Engineer: The target is a MarR family transcriptional regulator from Lachnoclostridium: MESFLVNFIKMDKLYLQTCHEVVCDYDLTRNEVICLLFLQNNKPLDSAKDIVQYRKISKGLVAKSVESLIDSGYLTVIKDALDSRILHLHPTKECEPILIKLAKARDEFHNYLMAGISEEDQLLLDKISQQMITNLEGMIS

The starting design is an 87-residue minibinder: MLEKLTKNELEGTISDTQLYLYELAAKPKKDLTEEEKKNTPIGKDIYYNAQLTLGKKMGLDDEAGKKEAEEFAREQIKPPDIFAAMQ

Here is the predicted structure of the unmutated complex.
């Protein structure tokens, strides 16, 4: 495995740890925080199937984490009209204080991560990253 | 012993073990120490059992939980397979 991919995995882990810590008073598991972060950051993706696809949590554990978030009053769910296995997830008003703290943690983490990197190099990083995604999407189609 | 861990601790164990296994996989085999070579199967066992234990704590059925943990651990321990994801 390329060290480049290992470095992104490390960055993702540190980000998730930071986010989990800022909401520690809400009695959420790490997987529950990952689900909320996914929904906040990856619109219009909004289904449990999307979380399973992108966030490296098993299907059973995503289902249990979502069930727990619904039971706590933080999510509502609507089954897809065409495929009942697809669950569309909507954060509630009760979830808003959590989402605000997570958004602040994201912004602070971004500032920490980019410290000492010029705006020009940050823009270049965005351009390079987008080109890599485009390359991979071309191979899928 | 994993049964004594909280859900959060188990999630951390899964994440930390996966990262360690990826770090080992990123090294050429010739650069691995004998301890590191021994740690790969140990880490895979820890990953599988932590995943299984977490599923039990979350209320997954025993047989479904075993199947899911085995399949998920196998998928998550191998290096990222960008080519397979393209199919």
């Amino acid at each position: 495995m390329e060290s480049f991919l290992v470095n992104f995995i490390k960055m993702d882990k540190l980000y998730l740890q930071t986010c989990h810590e800022v909401v520690c008073d809400y009695d959420l598991t790490r997987n529950e925080v990952i689900c909320l972060l996914f929904l906040q950051n990856n619109k219009p993706l909004d289904s449990a199937k999307d979380i399973v696809q992108y966030r490296k949590i098993s299907k059973g554990l995503v289902a249990k984490s979502v069930e727990s978030l619904i039971d706590s009053g933080y999510l509502t769910v609507i089954k897809d009209a065409l495929d009942s296995r697809i669950l569309h997830l909507h954060p509630t008003k009760e979830c808003e204080p959590i989402l605000i703290k997570l958004a602040k943690a994201r912004d602070e983490f971004h500032n920490y991560l980019m410290a000492g990197i010029s705006e020009e190099d940050q823009l270049l990083l965005d351009k390079i990253s987008q080109q890599m995604i485009t390359n991979l999407e071309g191979m899928i189609s | 012993m994993l049964e004594k861990l909280t859900k959060n601790e188990l999630e951390g164990t899964i994440s930390d073990t996966q990262l360690y296994l990826y770090e080992l996989a990123a090294k050429p085999k010739k650069d691995l120490t004998e301890e590191e070579k021994k740690n790969t199967p140990i880490g895979k066992d820890i990953y599988y059992n932590a995943q299984l234990t977490l599923g039990k704590k979350m209320g997954l059925d025993d047989e479904a939980g075993k199947k899911e943990a085995e399949e998920f651990a196998r998928e998550q321990i191998k290096p990222p397979d960008i080519f397979a994801a393209m199919q």

Where do they meet?

Analyst: The binder's first helix lies against target I9, K10, K13 and T29 to N31. Its second and third helices and the loop between them meet the target from K56 to K64. All structures and binding effects here are computed estimates, untested by experiment.

Engineer: What happens if the first step makes L19→M, E23→D and M86→V in the binder?

Analyst: The variant is predicted to bind more weakly, with no reliable pose. In the parent sequence, L19 rests against target K10 and K13, and E23 forms a salt bridge with that K10. Shorter aspartate may not reach, though the mutations cannot be judged separately. Binder M86 has no stable contact to lose.

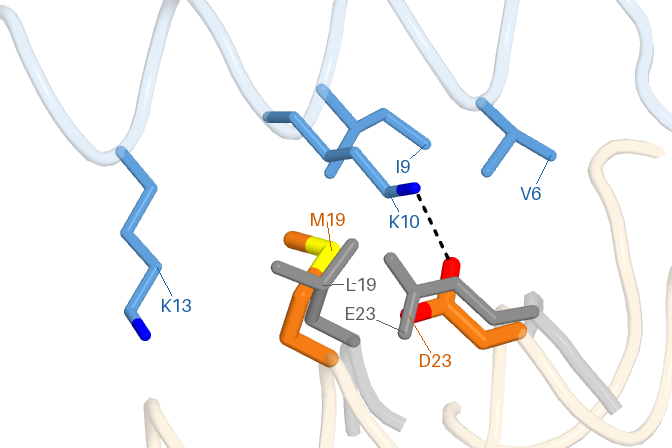
L19→M and E23→D near target I9, K10 and K13, with old side chains gray, new ones orange and target residues blue. The close-ups each come from a single predicted structure, whose polar contacts are dashed; the text counts only contacts that most of the models share.

Engineer: What about L19→M with L60→K and E68→Q?

Analyst: Binding is predicted to be much weaker, and the pose is uncertain. Binder L60 lies against target G60 and K64, while binder E68 hydrogen-bonds to target S58 and the backbone of K59 and G60. Adding positive charge and removing negative charge near these lysines could be unfavorable.

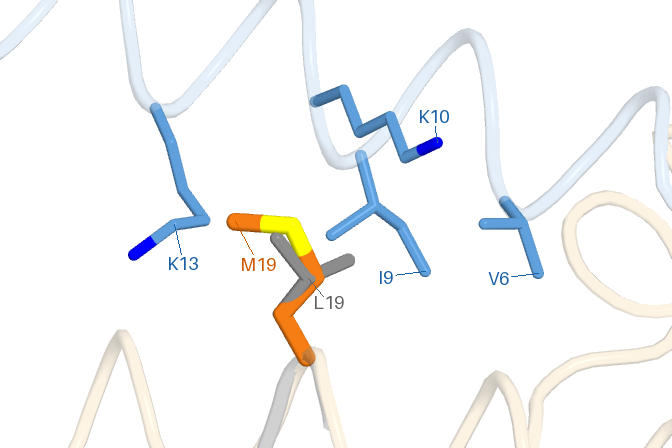
L19→M, overlaid on the parent sequence's pose, near target I9, K10 and K13.

Engineer: And L19→I, E68→M and F72→Y?

Analyst: That combination is predicted to be harmful, leaving no dependable pose. Methionine cannot reproduce E68's hydrogen bonds. Tyrosine adds a hydroxyl where binder F72 covers target K56, I57 and S58, and isoleucine reshapes position 19. Any of these could contribute.

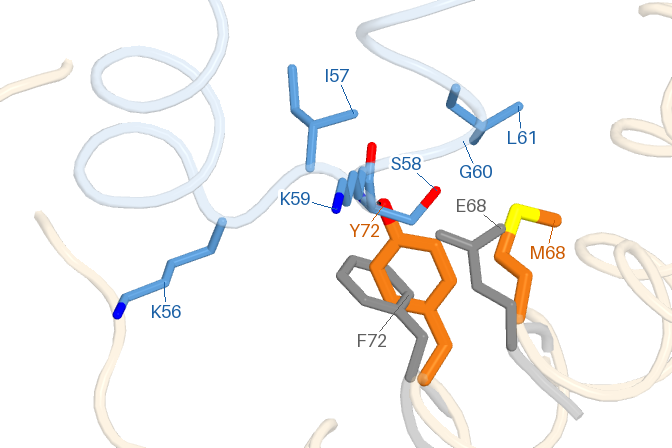
F72→Y and E68→M beside target K56 through L61.

Engineer: How do K30→S, A69→L and Q76→E fare?

Analyst: This design is predicted to bind much more tightly and becomes the parent sequence. Where alanine had no lasting contact, L69 in the binder's third helix meets target L61, joining binder L54 and M58. A fuller hydrophobic cluster is a plausible cause, though untested alone. Binder position 30 stays off the interface, and 76 loses its packing against target K56.

Elsewhere, binder E11 gains contact with target T29, and binder G59's backbone hydrogen-bonds to target K64, while binder N8 loses its bond to target R30.

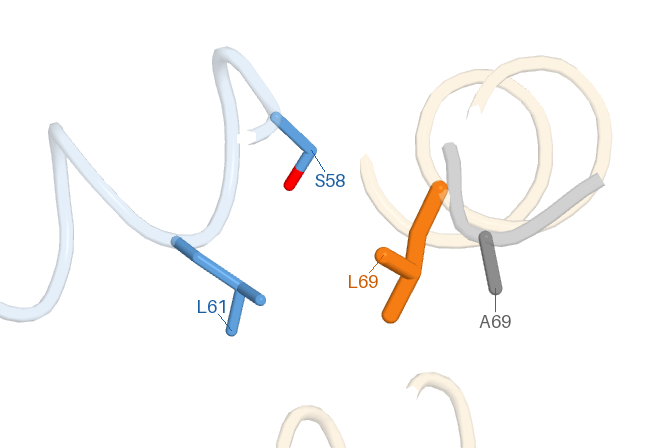
A69→L near target S58 and L61, with the old binder overlaid on the new pose.

Engineer: What do T40→I and D45→N do?

Analyst: They are predicted to be harmless but bring no gain, so the parent sequence stays. Both sit in the binder's second helix, without persistent target contact before or after, which probably explains the tolerance.

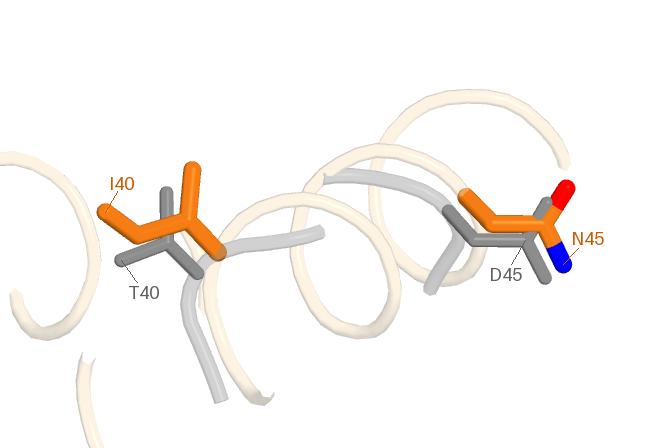
T40→I and D45→N, with no target residue close enough to draw.

Engineer: Suppose we take L60→R, E68→D and F72→Y.

Analyst: The prediction is much weaker binding, without a trustworthy pose. Aspartate keeps binder E68's charge but may fall short of the target backbone at K59 and G60. Arginine also brings positive charge near target K64, and the ring facing target K56 to S58 changes too.

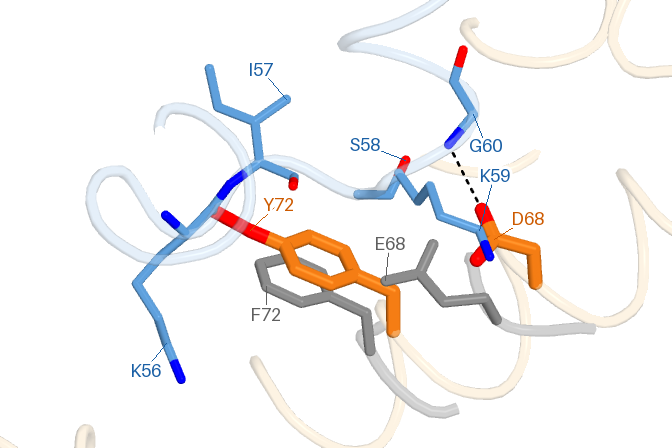
F72→Y and E68→D beside target K56 through G60.

Engineer: What follows from N8→L, I82→H and M86→T?

Analyst: They are predicted to be very harmful, and no clear pose emerges. Binder N8 only grazes the target around R30, while I82, late in the third helix, touches target L5. Losing a polar group at the former or a hydrophobic one at the latter might matter, but such modest contacts hardly explain the size of the drop.

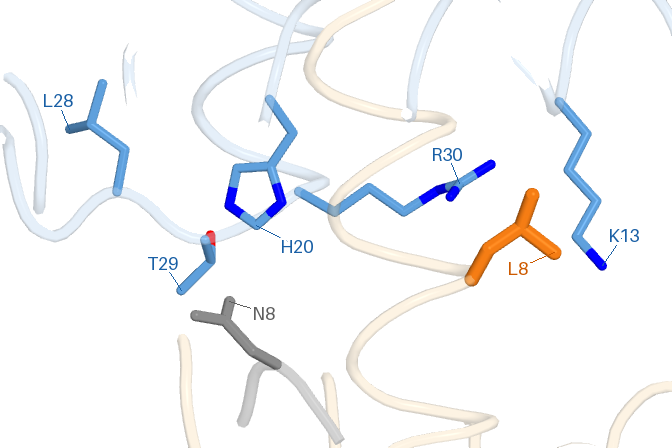
N8→L, overlaid on the parent sequence's pose, near target H20 and L28 through R30.

Engineer: How about E68→L with A85→G?

Analyst: The pair is predicted to bind far more weakly. Binder L68 loses glutamate's packing on target S58 and K59 and its backbone bonds to K59 and G60. That suggests a need for a hydrogen-bond acceptor here. Binder position 85 has no steady contact either way, though glycine could destabilize its helix.

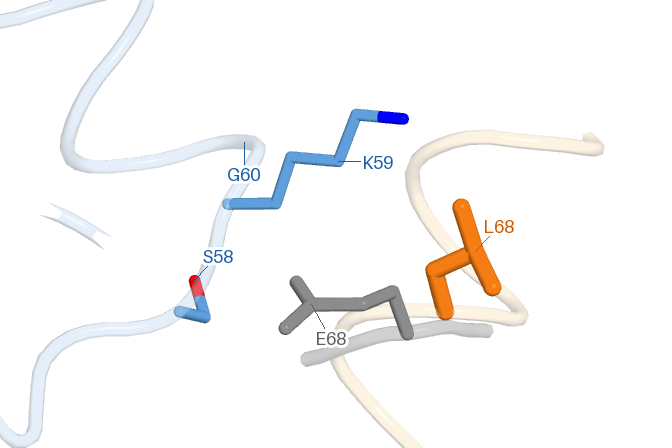
E68→L beside target S58, K59 and G60.

Engineer: And L19→N with A26→N?

Analyst: Weaker binding is predicted. The pose shifts, and binder N19 touches target I9 instead of K10 and K13. Binder E23 loses its salt bridge with target K10, and position 26 no longer brushes target V6. Leucine's shape may help seat the first helix against the lysines' nonpolar stems.

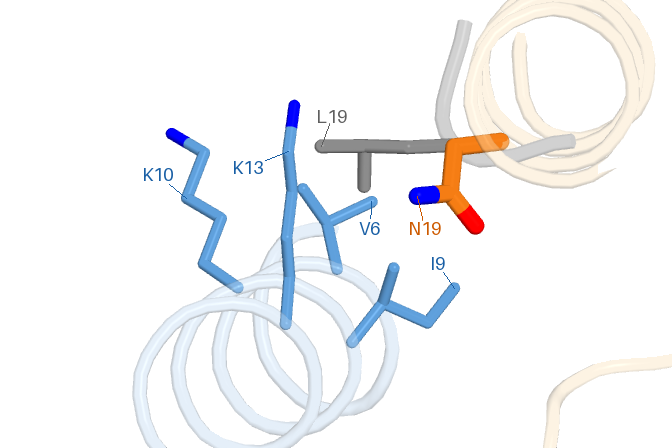
L19→N near target V6, I9, K10 and K13.

Engineer: What comes of E11→W, Y22→R and D81→R?

Analyst: Together they are predicted to be strongly harmful, with the pose unresolved. Binder E11 hydrogen-bonds to the backbone of target R30 and N31 and to N31's side chain, an arrangement bulky tryptophan is unlikely to match. Arginine also replaces the binder ring lying on target I9, and both arginines add positive charge against a lysine-rich site.

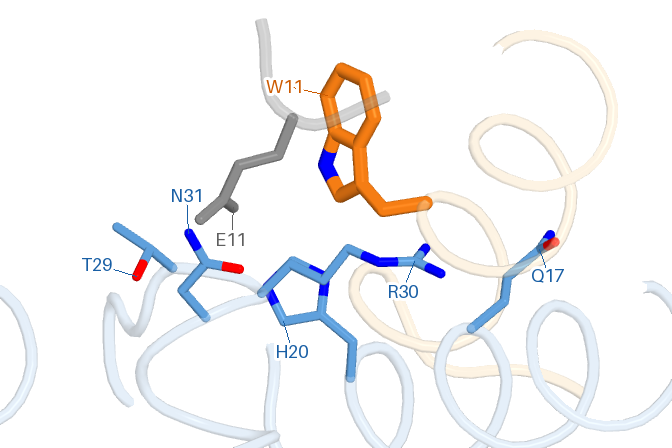
E11→W, overlaid on the parent sequence's pose, near target T29, R30 and N31.

Engineer: Take E23→R, L69→G and D81→V.

Analyst: These are predicted to bind much more weakly, with no convincing pose. Binder E23 sits near the like charge of target E2 but pairs with target K10, so arginine could trade one repulsion for another while breaking the bridge. Glycine removes the side chain covering target L61. Binder D81 has no regular target partner.

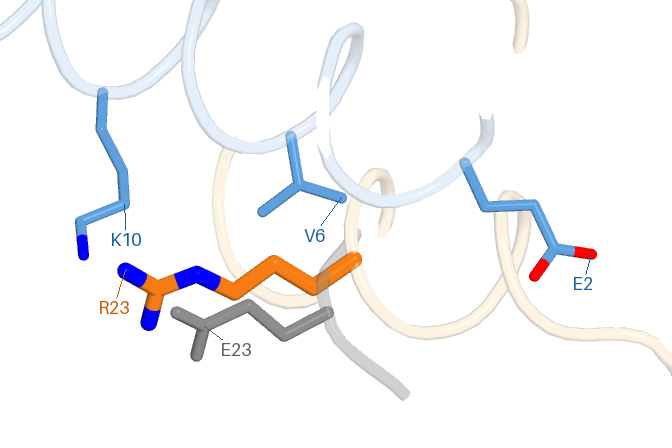
E23→R near target E2, V6 and K10.

Engineer: What about E11→Q and I82→L?

Analyst: The pair is predicted to be harmful. Binder Q11 keeps the backbone bonds to target R30 and N31, but loses the bond to N31's side chain and the packing on T29. Charged glutamate may be the better acceptor here. However, binder position 82 also switches from target L5 to L136, so the cause is not isolated.

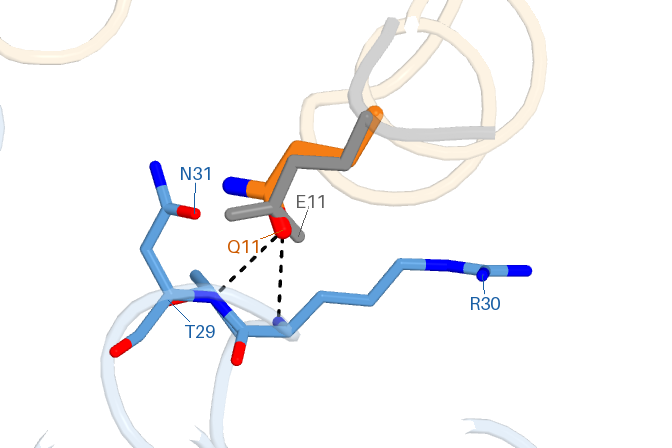
E11→Q beside target T29, R30 and N31.

Engineer: How do Y22→E, E23→W and L60→Q turn out?

Analyst: The variant is predicted to bind far more weakly. Binder E22 leaves target I9 for a salt bridge with K56, and binder W23 touches target V6 in place of the bridge to K10. Binder Q60 retains leucine's packing and adds a bond to target L61's backbone. The new contacts apparently cannot repay the lost ones.

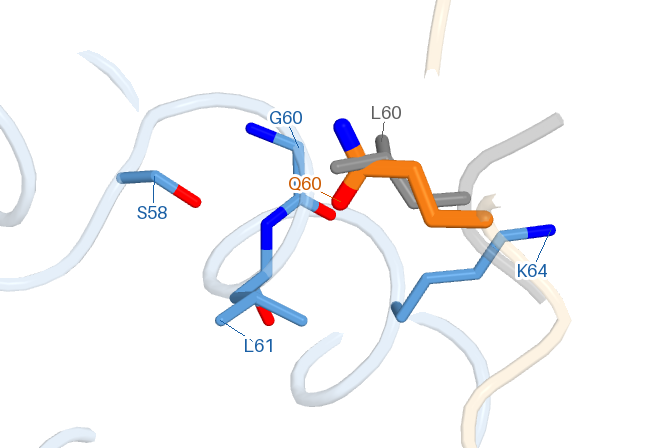
L60→Q near target G60, L61 and K64.

Engineer: And L19→D, G55→M and E68→Y?

Analyst: Much weaker binding is expected, and the placement is unreliable. Aspartate removes binder L19's nonpolar surface, methionine may crowd the spot where binder G55 skims target L61, and tyrosine probably fits poorly where binder E68 meets the target backbone.

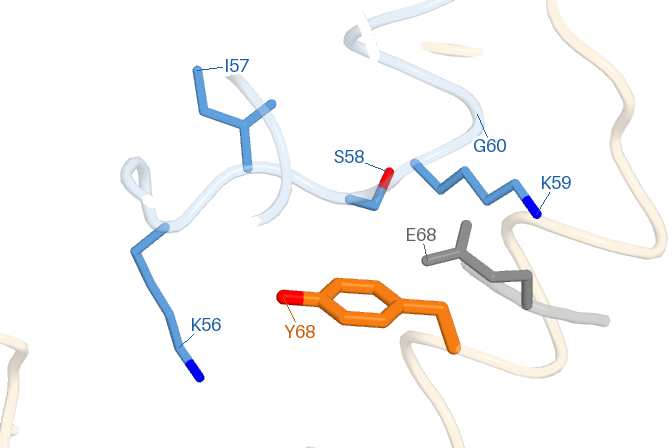
E68→Y, overlaid on the parent sequence's pose, beside target K56 through G60.

Engineer: What is the effect of E11→S, E68→D and E75→Q?

Analyst: They are predicted to be very harmful, with no settled pose. Both binder glutamates that bond to target backbone, at R30 and N31 and at K59 and G60, become shorter, so reach may be the problem. Glutamine also removes the charge behind binder E75's salt bridge with target K56.

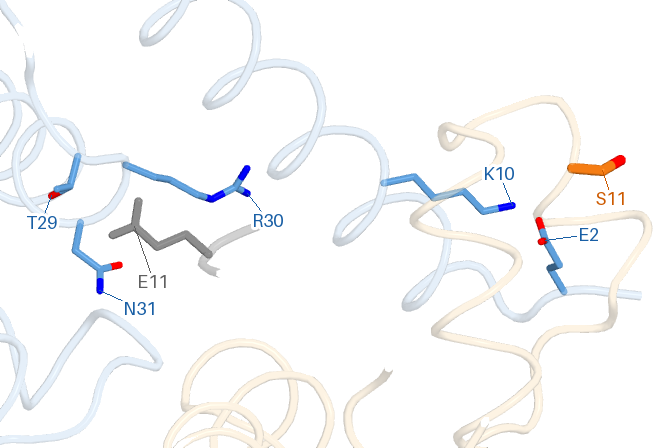
E11→S, overlaid on the parent sequence's pose, near target T29, R30 and N31.

Engineer: Consider K7→E, L69→K and E75→D.

Analyst: This set is predicted to bind much more weakly, and its pose is doubtful. Lysine puts a charge into the hydrophobic cluster around target L61, which is probably costly. The other mutations could disturb binder K7's packing on target T29 and binder E75's bridge to target K56.

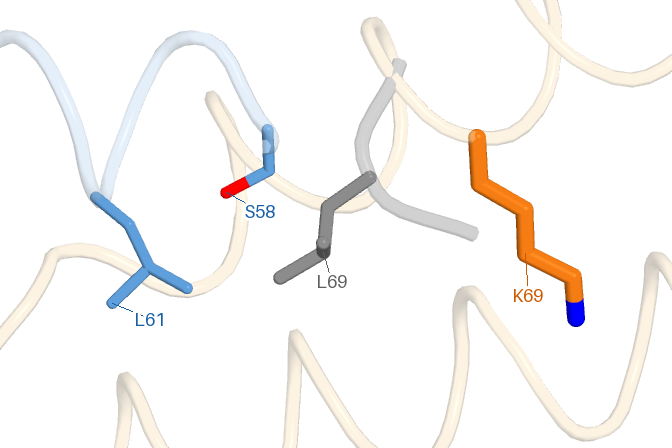
L69→K near target S58 and L61.

Engineer: What about E11→K, E68→L and E75→A?

Analyst: The predicted harm is large, and no credible pose remains. None of these binder side chains can accept hydrogen bonds as glutamate does or pair with target K56. Lysine at 11 may also be repelled by target R30.

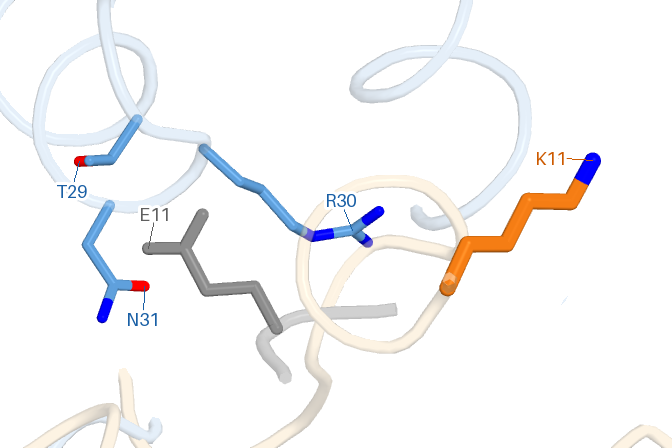
E11→K, overlaid on the parent sequence's pose, beside target T29, R30 and N31.

Engineer: And P79→E with P80→I?

Analyst: This design is predicted to bind more tightly and becomes the parent sequence. Both prolines, in the binder's third helix, only grazed target L5. Now binder E79 forms a salt bridge with target K56, while I80 has no sustained contact. Binder Y22 and F83 gain packing on target L5, and L19 on target I9, though binder L60 leaves target K64 and binder I82 leaves target L5. The bridge may help, as may a more regular helix without prolines.

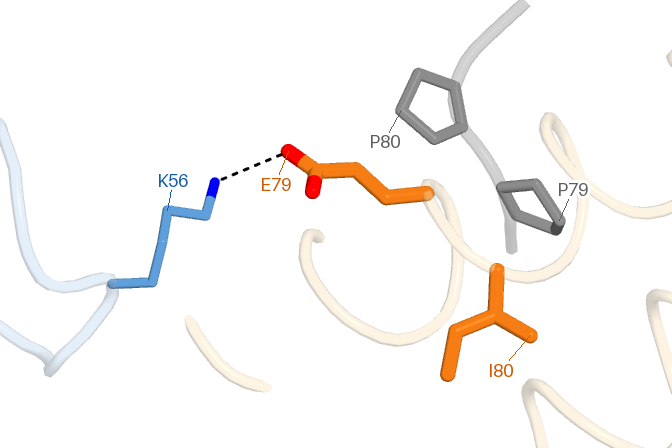
P79→E and P80→I near target K56, with the old binder overlaid on the new pose.

Engineer: Which design is best overall?

Analyst: The one carrying K30→S, A69→L, Q76→E, P79→E and P80→I: MLEKLTKNELEGTISDTQLYLYELAAKPKSDLTEEEKKNTPIGKDIYYNAQLTLGKKMGLDDEAGKKELEEFAREEIKEIDIFAAMQ

It is predicted to bind much more tightly than the starting design, with a confidently modeled interface in which binder E76 also pairs with target K56.

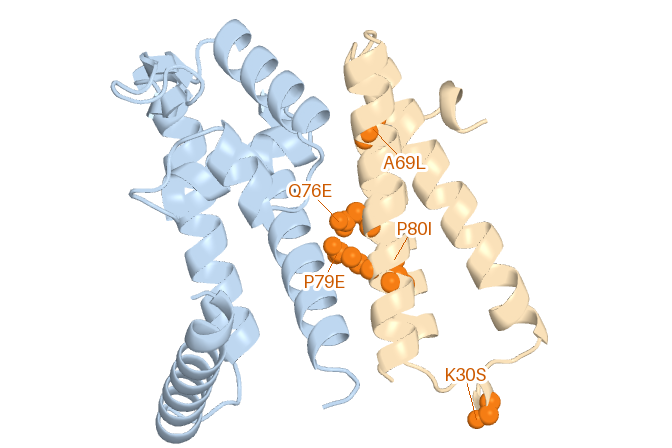
The final complex, with the target pale blue, the binder pale orange and side chains differing from the start as orange spheres.

Engineer: So what does this target want from a binder?

Analyst: The predictions favor glutamate at binder positions 11 and 68, accepting hydrogen bonds from the target backbone at R30 and N31 and at K59 and G60. Every variant replacing either fares worse, though always alongside other mutations. They also favor acidic partners for the target's lysines: binder D16 for K13, E23 for K10, and E76 and E79 for K56.

Nonpolar packing supplies the rest: binder L54, M58 and L69 around target L61, binder F72 over target K56 to S58, and binder L19, Y22 and F83 along the target helix from L5 to K10.

The predictions argue against shortening, neutralizing or reversing the glutamates at 11, 23 and 68, putting polar side chains at 19, 60 or 69, or giving up the ring at 22.